# Editing a minibinder against a DUF2000 domain-containing protein

The target, a DUF2000 domain-containing protein: MNTTATTLPSSPERCVIVINQQLAAGHAANAAAVLALTLGQRHPALVGAPLIDADNREHPGLIPIGISVLVADAQQLTQLHQHLLNDDEMDGIIFPVEGQQTTDYAAFREAVSVVPTNNLQLLGIALAGNKKVVRKLTGKLGLLG

The starting binder, 63 residues long: GLDDDDYDINIVVFRDKDKDGKERDFVKVSLKDAKGEEYVFIFPASEAKTLDDVYDLVDKKLN

Modelled complex:
């Protein structure tokens, strides 16, 4: 059994972030930013070439394929998470409620450690993978806006 | 169709003024097809409530 790097595509075709529709804008933006950071770390090829401005100064590259940000209710997020747990080809990153209920990462980890997987309450999910699978999982969801 | 082809697609909701100067939400879709041709579409958000709505609208524009 190999449970490490061989189950993830080296460069996912599509990335989507799904945010709990009840979140206020600041919390939604925070959740999306946190999820995107982990997504980029897990898939560093998603970050494109540097930007070069008119003064020939380089700025760090950004993601060129775009990240659509969608909304869902709590039940839809739970169902999406369950689909991702059962799909070895997809990468799914969760942002559970403890991420905005605790004030440091150690407390966050401890709070999550006592929650069974099926009982996790989610504020957001980032998913990355095959474009047809991503659309199948997210096509009925609304756009954040 | 669009889901069968190798398209790179980016979808962003943004708020701007319509032709009457009223604030409205719009959906901007940036698309790059398999040949490297780039397209940009803008729809009123009222016409594109779900991701599937966006794909259907773009597909109509390309076909």
């Amino acid at each position: 059994m190999n449970t490490t790097a061989t189950t993830l595509p080296s460069s996912p075709e599509r990335c989507v972030i799904v945010i709990n529709q009840q979140l206020a804008a600041g919390h939604a933006a925070n959740a999306a930013a946190v999820l995107a950071l982990t997504l980029g770390q897990r898939h560093p090829a998603l970050v494109g070439a540097p930007l070069i401005d008119a003064d020939n100064r380089e700025h760090p590259g950004l993601i060129p394929i775009g990240i659509s940000v969608l909304v869902a209710d709590a039940q839809q997020l739970t169902q999406l998470h369950q689909h991702l747990l059962n799909d070895d080809e997809m990468d799914g990153i969760i942002f559970p409620v403890e991420g905005q209920q605790t004030t440091d990462y150690a407390a966050f980890r401890e709070a999550v450690s006592v929650v069974p997987t099926n009982n996790l309450q989610l504020l957001g999910i980032a998913l990355a993978g095959n474009k047809k699978v991503v659309r199948k999982l997210t096509g009925k969801l609304g756009l954040l806006g | 169709g669009l889901d069968d082809d190798d398209y790179d697609i980016n979808i962003v909701v943004f708020r701007d003024k319509d032709k009457d100067g009223k604030e409205r939400d719009f959906v901007k879709v940036s698309l790059k097809d398999a040949k490297g041709e780039e397209y940009v579409f803008i729809f009123p958000a009222s016409e594109a409530k779900t991701l599937d709505d966006v794909y259907d609208l773009v597909d109509k524009k390309l076909n």

The site on the target includes a positively charged helical patch (Lys131, Lys132, Arg135), strand residues Arg14, Val16, Ser68 and Leu70, a loop from Pro64 to Ile67, and a tail from Gly139 to Gly145.

All structures here are computed, and each effect on binding is a judgment drawn from a modelled interface, not a measurement. Each candidate edits the baseline, the best binder so far.

## Histidine in place of Asp25, glutamine in place of Tyr55

Binder Asp25 grazes target Gly145, while Tyr55 hydrogen-bonds to target Arg14 and rests against Arg135. Do these edits strengthen, weaken or preserve binding?

They weaken it, by this estimate, and are dropped. The binder cannot be placed reliably, so no contacts explain the loss.

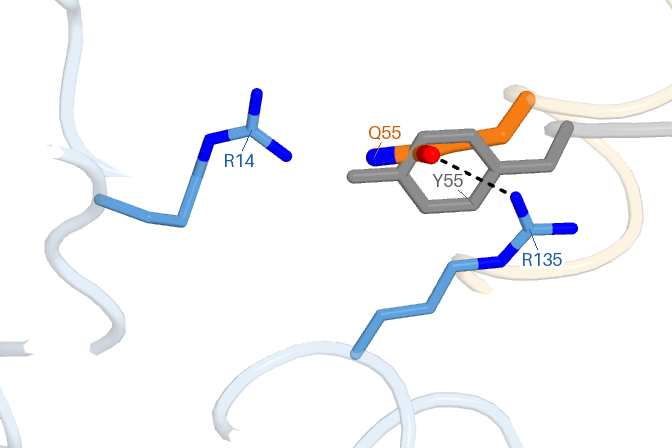
Glutamine in place of Tyr55, with the old side chain gray, the new one orange, and target Arg14 and Arg135 blue. In every panel, a dashed line is a polar contact in that particular model; a bond that most other predictions lack is treated as absent in the text.

## Tyrosine in place of Asp5, isoleucine in place of Asn10

Binder Asp5 makes a backbone hydrogen bond to target Lys131, and Asn10 lies against target Gly66. Does this pair weaken the interaction?

No, the predicted interaction is essentially unaffected, and the baseline stays. Tyr5 keeps the backbone bond, which plausibly needs no particular side chain, while Ile10 only brushes target Gly66.

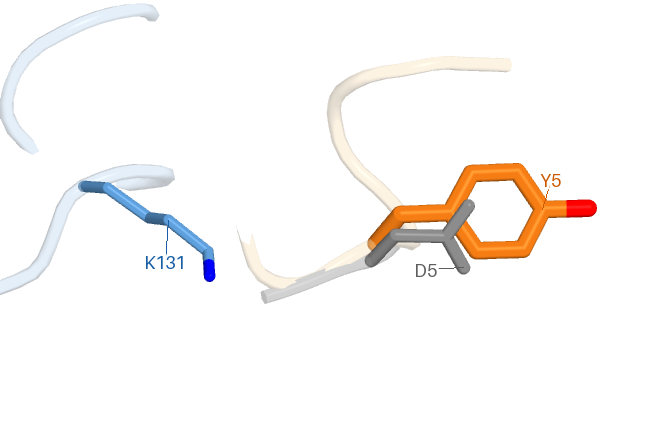
Tyrosine in place of Asp5, beside target Lys131.

## Proline in place of Ile11

Ile11, in a binder loop, leans on target Leu143. Does proline make the binder stick better?

Yes, it improves predicted binding and joins the baseline. Pro11 touches the same leucine, so contacts do not explain the gain. Its ring may hold the loop in a shape suited to binding.

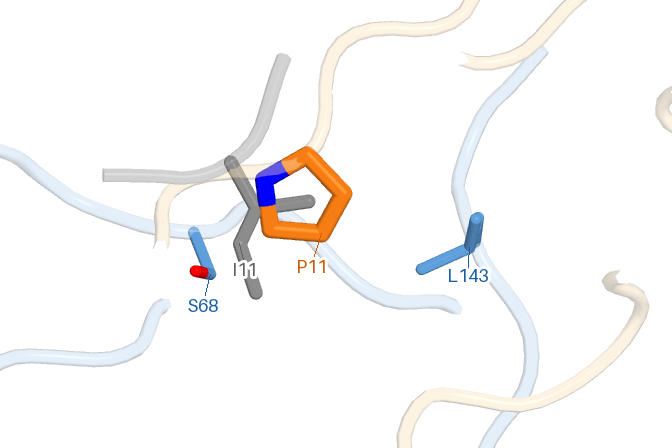
Proline in place of Ile11, with target Ser68 and Leu143.

## Threonine in place of Ala48, glutamine in place of Asp52

Binder Ala48 skims target Leu143. Helical Asp52 forms salt bridges with target Arg135 and Lys140 and a backbone bond with Gly139. What is the best estimate for this candidate: stronger, weaker or unchanged?

Weaker, by this estimate, so the baseline stands. No dependable bound arrangement emerges. Losing a negative charge beside basic residues is a plausible cause, though neither edit is isolated.

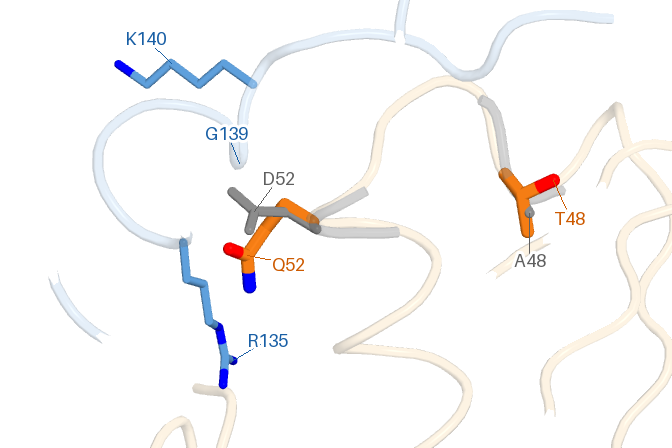
Glutamine in place of Asp52 and threonine in place of Ala48, with target Arg135, Gly139 and Lys140.

## Lysine in place of Asp25, tyrosine in place of Leu51

Binder Asp25, on a strand, now has no stable contact. Helical Leu51 touches target Leu70 and Gly139 and bonds to the Leu141 backbone. Do these edits weaken the interaction?

No, the modelled interaction tightens, and both are kept. Tyr51 also reaches target Val16 and Thr138 and hydrogen-bonds to Ser68, while Lys25 bonds to the backbone of target Gly145. The larger ring probably fills its space better, and lysine may suit the target's negatively charged chain end. Either could contribute.

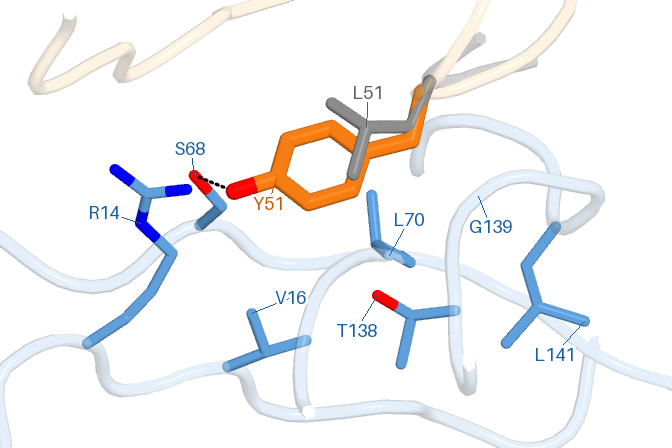
Tyrosine in place of Leu51, among target Val16, Ser68, Leu70 and Thr138.

## Aspartate in place of Tyr51, glutamate in place of Tyr55

Binder Tyr51 spans the target's strands and tail, and Tyr55 meets target Arg14 and Arg135. Do acids here make the binder stick better?

No, predicted binding is far worse, and both are discarded. The binder's placement is uncertain, but small charged groups likely substitute poorly for aromatic packing, even near arginines.

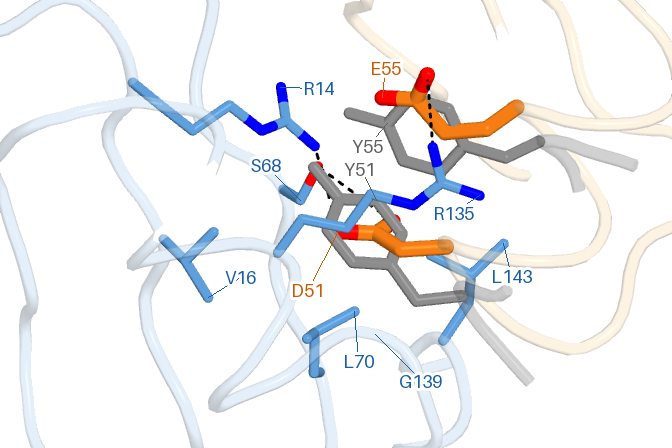
Aspartate in place of Tyr51 and glutamate in place of Tyr55, with target Arg14, Ser68, Leu70 and Arg135.

## Arginine in place of Asn10, glycine in place of Val27

Binder Asn10 touches target Gly66 and bonds to the backbone of Ile65 and Ile67. Val27 contacts target Leu143. Is binding strengthened, weakened or preserved?

Weakened, according to the prediction, and neither edit stays. Arg10 still touches target Gly66 but lacks the hydrogen bonds, and Gly27 loses the leucine contact. Glycine may also loosen the binder's strand.

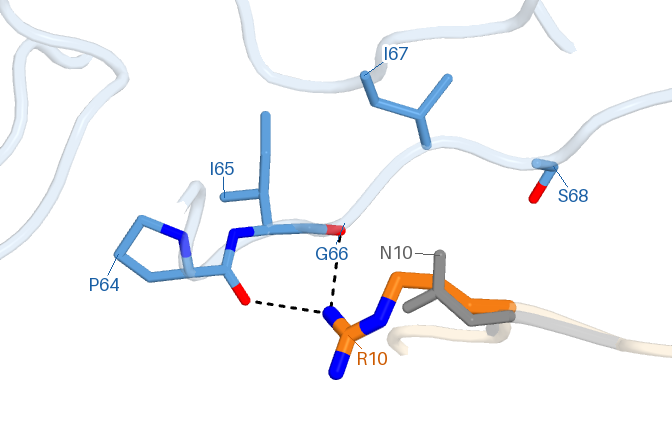
Arginine in place of Asn10, along target Pro64 to Ser68.

## Threonine in place of Lys32, lysine in place of Ser46

Neither the binder's strand residue Lys32 nor its loop residue Ser46 consistently touches the target. Does editing them weaken the interaction?

No, the computed interaction tightens, making this the baseline. The new residues also lack lasting contacts, so the interface offers no explanation. An effect on the binder's own fold is possible.

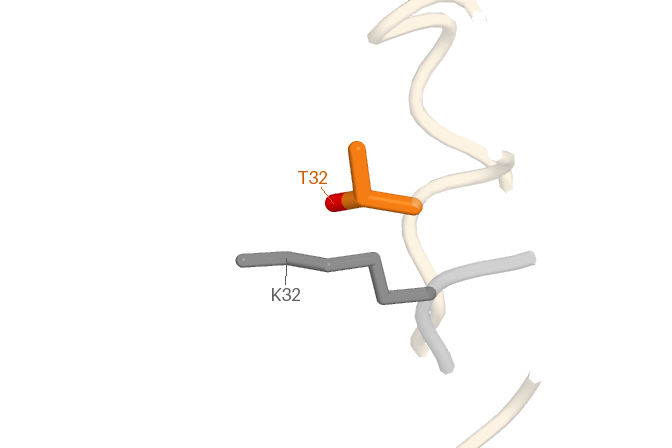
Threonine in place of Lys32, with no target residue near enough to draw.

## Isoleucine in place of Thr50, glutamine in place of Tyr55

Binder Thr50 sits against target Lys140 and Leu141. Tyr55 bonds to target Arg14 and lies on Arg135. Does this candidate stick better?

No, it is predicted to bind far worse and is set aside. Ile50 keeps the threonine's contacts, while Gln55 touches target Arg135 without bonding to Arg14. The missing ring is a suspect, though the edits cannot be separated.

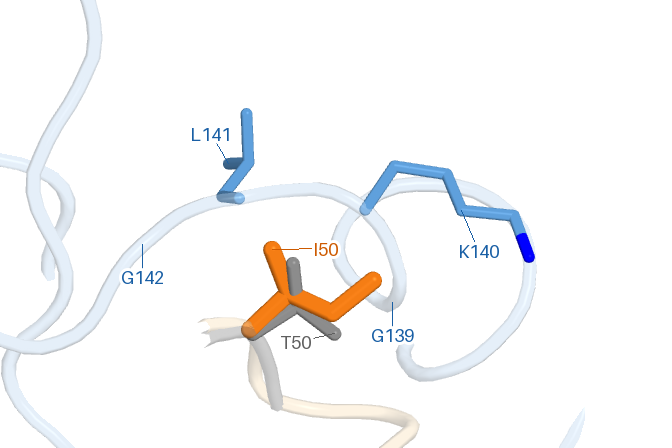
Isoleucine in place of Thr50, beside target Gly139 to Gly142.

## Asparagine in place of Asp8, threonine in place of Asp52

Binder Asp8 touches target Ile65, and Asp52 pairs with target Arg135 and Lys140. Does removing these charges strengthen, weaken or preserve binding?

It weakens binding, by this estimate, and the baseline holds. Asn8 keeps its contact, and Thr52 bonds to target Gly139 but forms no salt bridges. As with glutamine at 52, lost charge pairing is the likely cost.

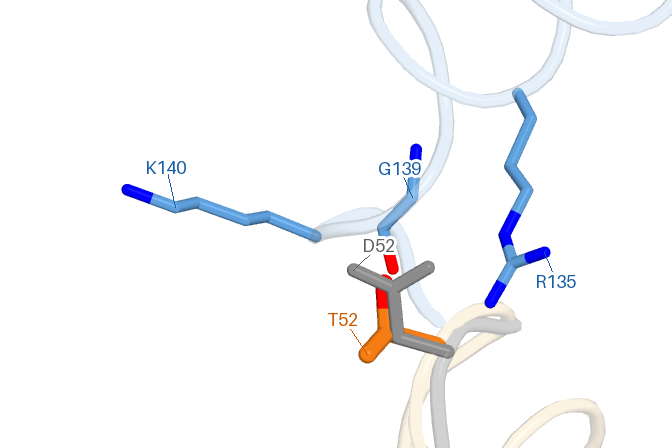
Threonine in place of Asp52, with target Arg135, Gly139 and Lys140.

## Glutamate in place of Ile9

The binder's loop residue Ile9 makes a backbone hydrogen bond to target Ser68. Does glutamate weaken the interaction?

Yes, the predicted interaction weakens, so isoleucine stays. Glu9 keeps that bond and gains a salt bridge to target Arg14, but its neighbours lose contacts with target Ile65 and Ser68. The new pairing may pull the loop out of position.

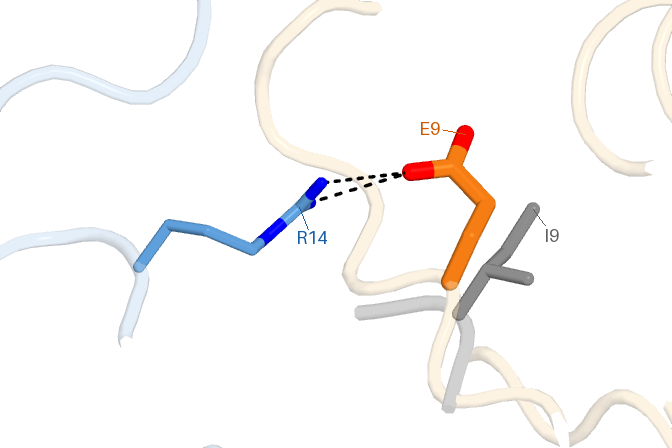
Glutamate in place of Ile9, near target Arg14.

## Threonine in place of Tyr51

Binder Tyr51 nestles among target Val16, Leu70, Thr138 and Gly139, bonding to Ser68 and the tail's backbone. Does threonine make the binder stick better?

No, modelled binding is far worse, and tyrosine remains. Of those contacts, Thr51 retains only packing against target Gly139. This lone edit suggests that a short side chain cannot bridge the target's strands and tail.

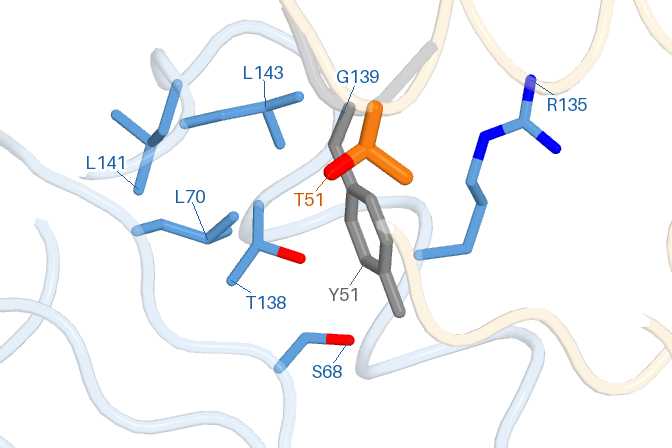
Threonine in place of Tyr51, with target Ser68, Leu70, Thr138 and Gly139.

## Valine in place of Asp4, leucine in place of Asp8

In the binder's opening loop, Asp4 forms a salt bridge with target Arg135, and Asp8 touches target Ile65. Is binding likely to be stronger, weaker or the same?

Stronger, by this estimate, and both edits carry forward. Val4 hardly reaches target Arg135, while Leu8 lies against target Arg14 as well as Ile65. Added nonpolar contact may outweigh the losses, which include binder Tyr55's hydrogen bond to target Arg14.

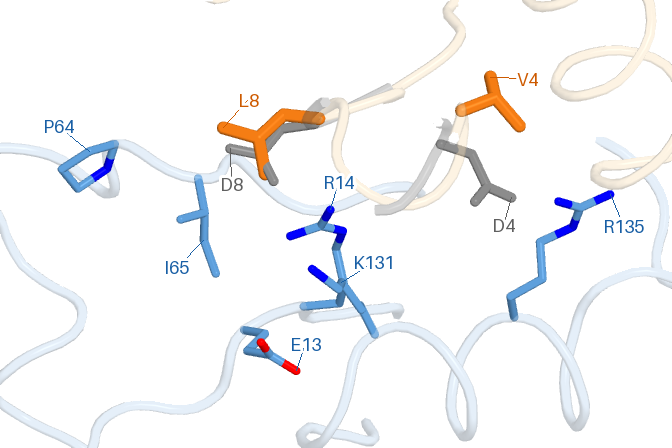
Leucine in place of Asp8 and valine in place of Asp4, with target Arg14, Ile65 and Arg135.

## Leucine in place of Asp6, phenylalanine in place of Asp56

Binder Asp6 pairs with target Lys131 and makes a backbone bond to Arg14. Helical Asp56 pairs with target Arg135. Do these edits weaken the interaction?

Yes, the computed interaction weakens greatly, and both are rejected. Leu6 has no settled contact, and Phe56 only grazes target Arg135. This basic patch probably needs acidic partners at one or both positions.

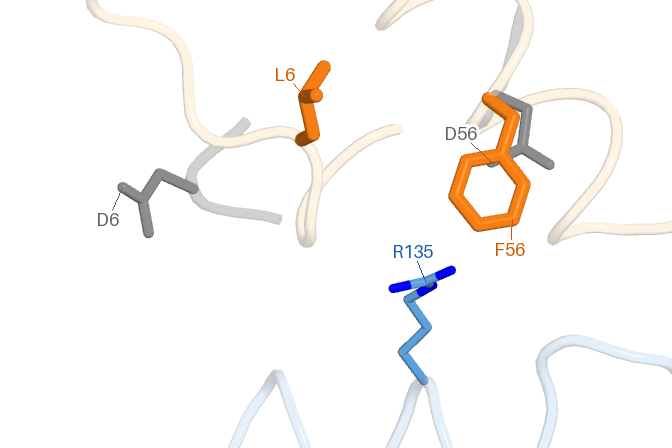
Leucine in place of Asp6 and phenylalanine in place of Asp56, with target Arg135 and the old binder overlaid on the new pose.

## Phenylalanine in place of Leu8

Binder Leu8 rests on target Arg14 and Ile65. Does an aromatic ring make the binder stick better?

No, it makes predicted binding worse, so leucine stays. Phe8 spreads along target Ile65 to Ser68 but leaves Arg14, and binder Asn10 loses its bonds to the target backbone. The ring may crowd out that neighbour.

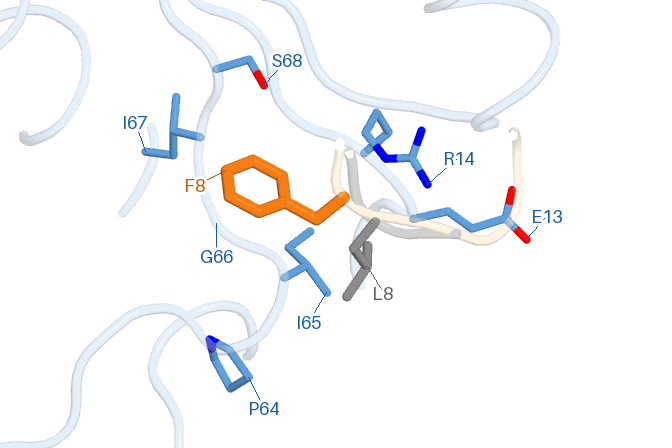
Phenylalanine in place of Leu8, with target Arg14 and Pro64 to Ser68.

## Methionine in place of Asn10, leucine in place of Tyr51

Binder Asn10 hydrogen-bonds to target Ile65 and Ser68. Tyr51 also bonds to target Ser68, while touching Leu70, Thr138 and Gly139. Does this pair strengthen, weaken or preserve binding?

It weakens binding sharply, by this estimate, and is dropped. Met10 lies on target Gly66 and Ile67, and Leu51 keeps much of the tyrosine's packing. Neither engages target Ser68, which suggests that nonpolar contact alone falls short here.

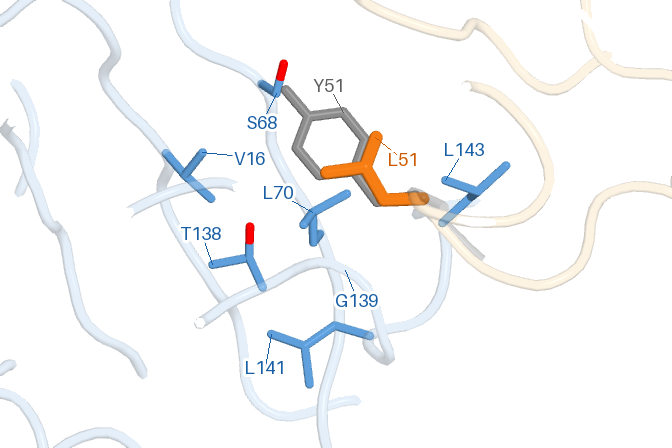
Leucine in place of Tyr51, with target Val16, Ser68, Leu70 and Thr138.

## Isoleucine in place of Val13, serine in place of Lys25

On the binder's strands, Val13 lines target Leu143 to Gly145, and Lys25 bonds to the backbone of target Gly145. Do these edits weaken the interaction?

Yes, it is predicted to weaken, leaving the baseline unchanged. Ile13 keeps the valine's contacts, but Ser25 appears too short to reach the target's chain end. Extra bulk at 13 could also play a part.

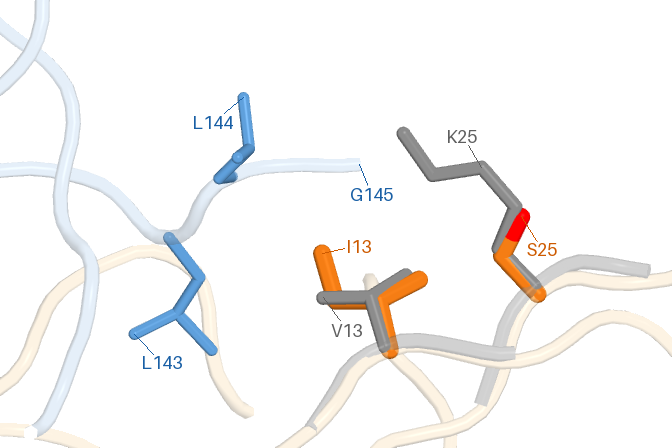
Isoleucine in place of Val13 and serine in place of Lys25, with target Leu143 to Gly145.

## Proline in place of Asp5, phenylalanine in place of Tyr51

Binder Asp5 now forms salt bridges with target Lys132 and Arg135, and Tyr51 hydrogen-bonds to target Ser68 amid its packing contacts. Does this candidate stick better?

No, expected binding is far worse, and neither edit is kept. Phe51 preserves the packing but lacks the hydroxyl to bond to target Ser68. Pro5 retains a backbone bond to target Arg14 but gives up the salt bridges. Either loss could be responsible.

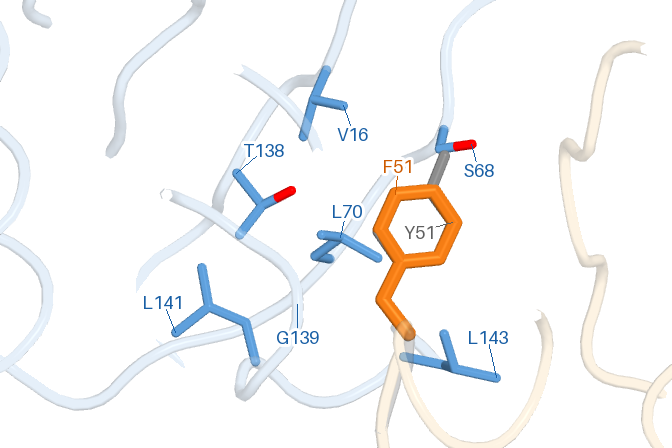
Phenylalanine in place of Tyr51, with target Ser68, Leu70, Thr138 and Gly139.

## The best design and what this target wants

The best design overall: GLDVDDYLINPVVFRDKDKDGKERKFVKVSLTDAKGEEYVFIFPAKEAKTYDDVYDLVDKKLN

It carries Val4, Leu8, Pro11, Lys25, Thr32, Lys46 and Tyr51. Its interface is modelled with confidence, and its predicted binding is far better than the starting binder's.

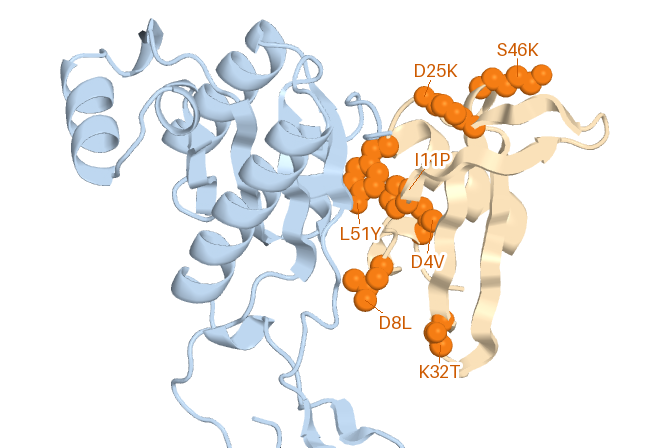
The whole final complex, with the target pale blue, the binder pale orange and the changed side chains as orange spheres.

The predictions favor tyrosine at binder position 51, where a ring can lie between the target's strands and tail while a hydroxyl reaches target Ser68. Every candidate that replaces it fares far worse, although only threonine is tested alone.

Facing the target's Lys131, Lys132, Arg135 and Lys140, they favor keeping binder Asp6, Asp52, Asp56 and probably Asp5, with Tyr55 against target Arg135. This evidence comes from paired edits. Acid is not favored everywhere: glutamate at 9 loses ground, and the best design gives up aspartates at 4, 8 and 25.

In the binder's opening loop, the predictions prefer leucine at 8, isoleucine at 9 and proline at 11. A hydrogen-bonding asparagine at 10 appears useful in the later baselines, though isoleucine is tolerated early on. Along the target's tail, they favor binder valines at 13 and 27 and a long lysine at 25.

They argue against shrinking Tyr51, removing the ring at 55, neutralizing Asp52 or putting a bulky aromatic at 8. A new contact seems worthwhile only if it outweighs what its neighbours lose.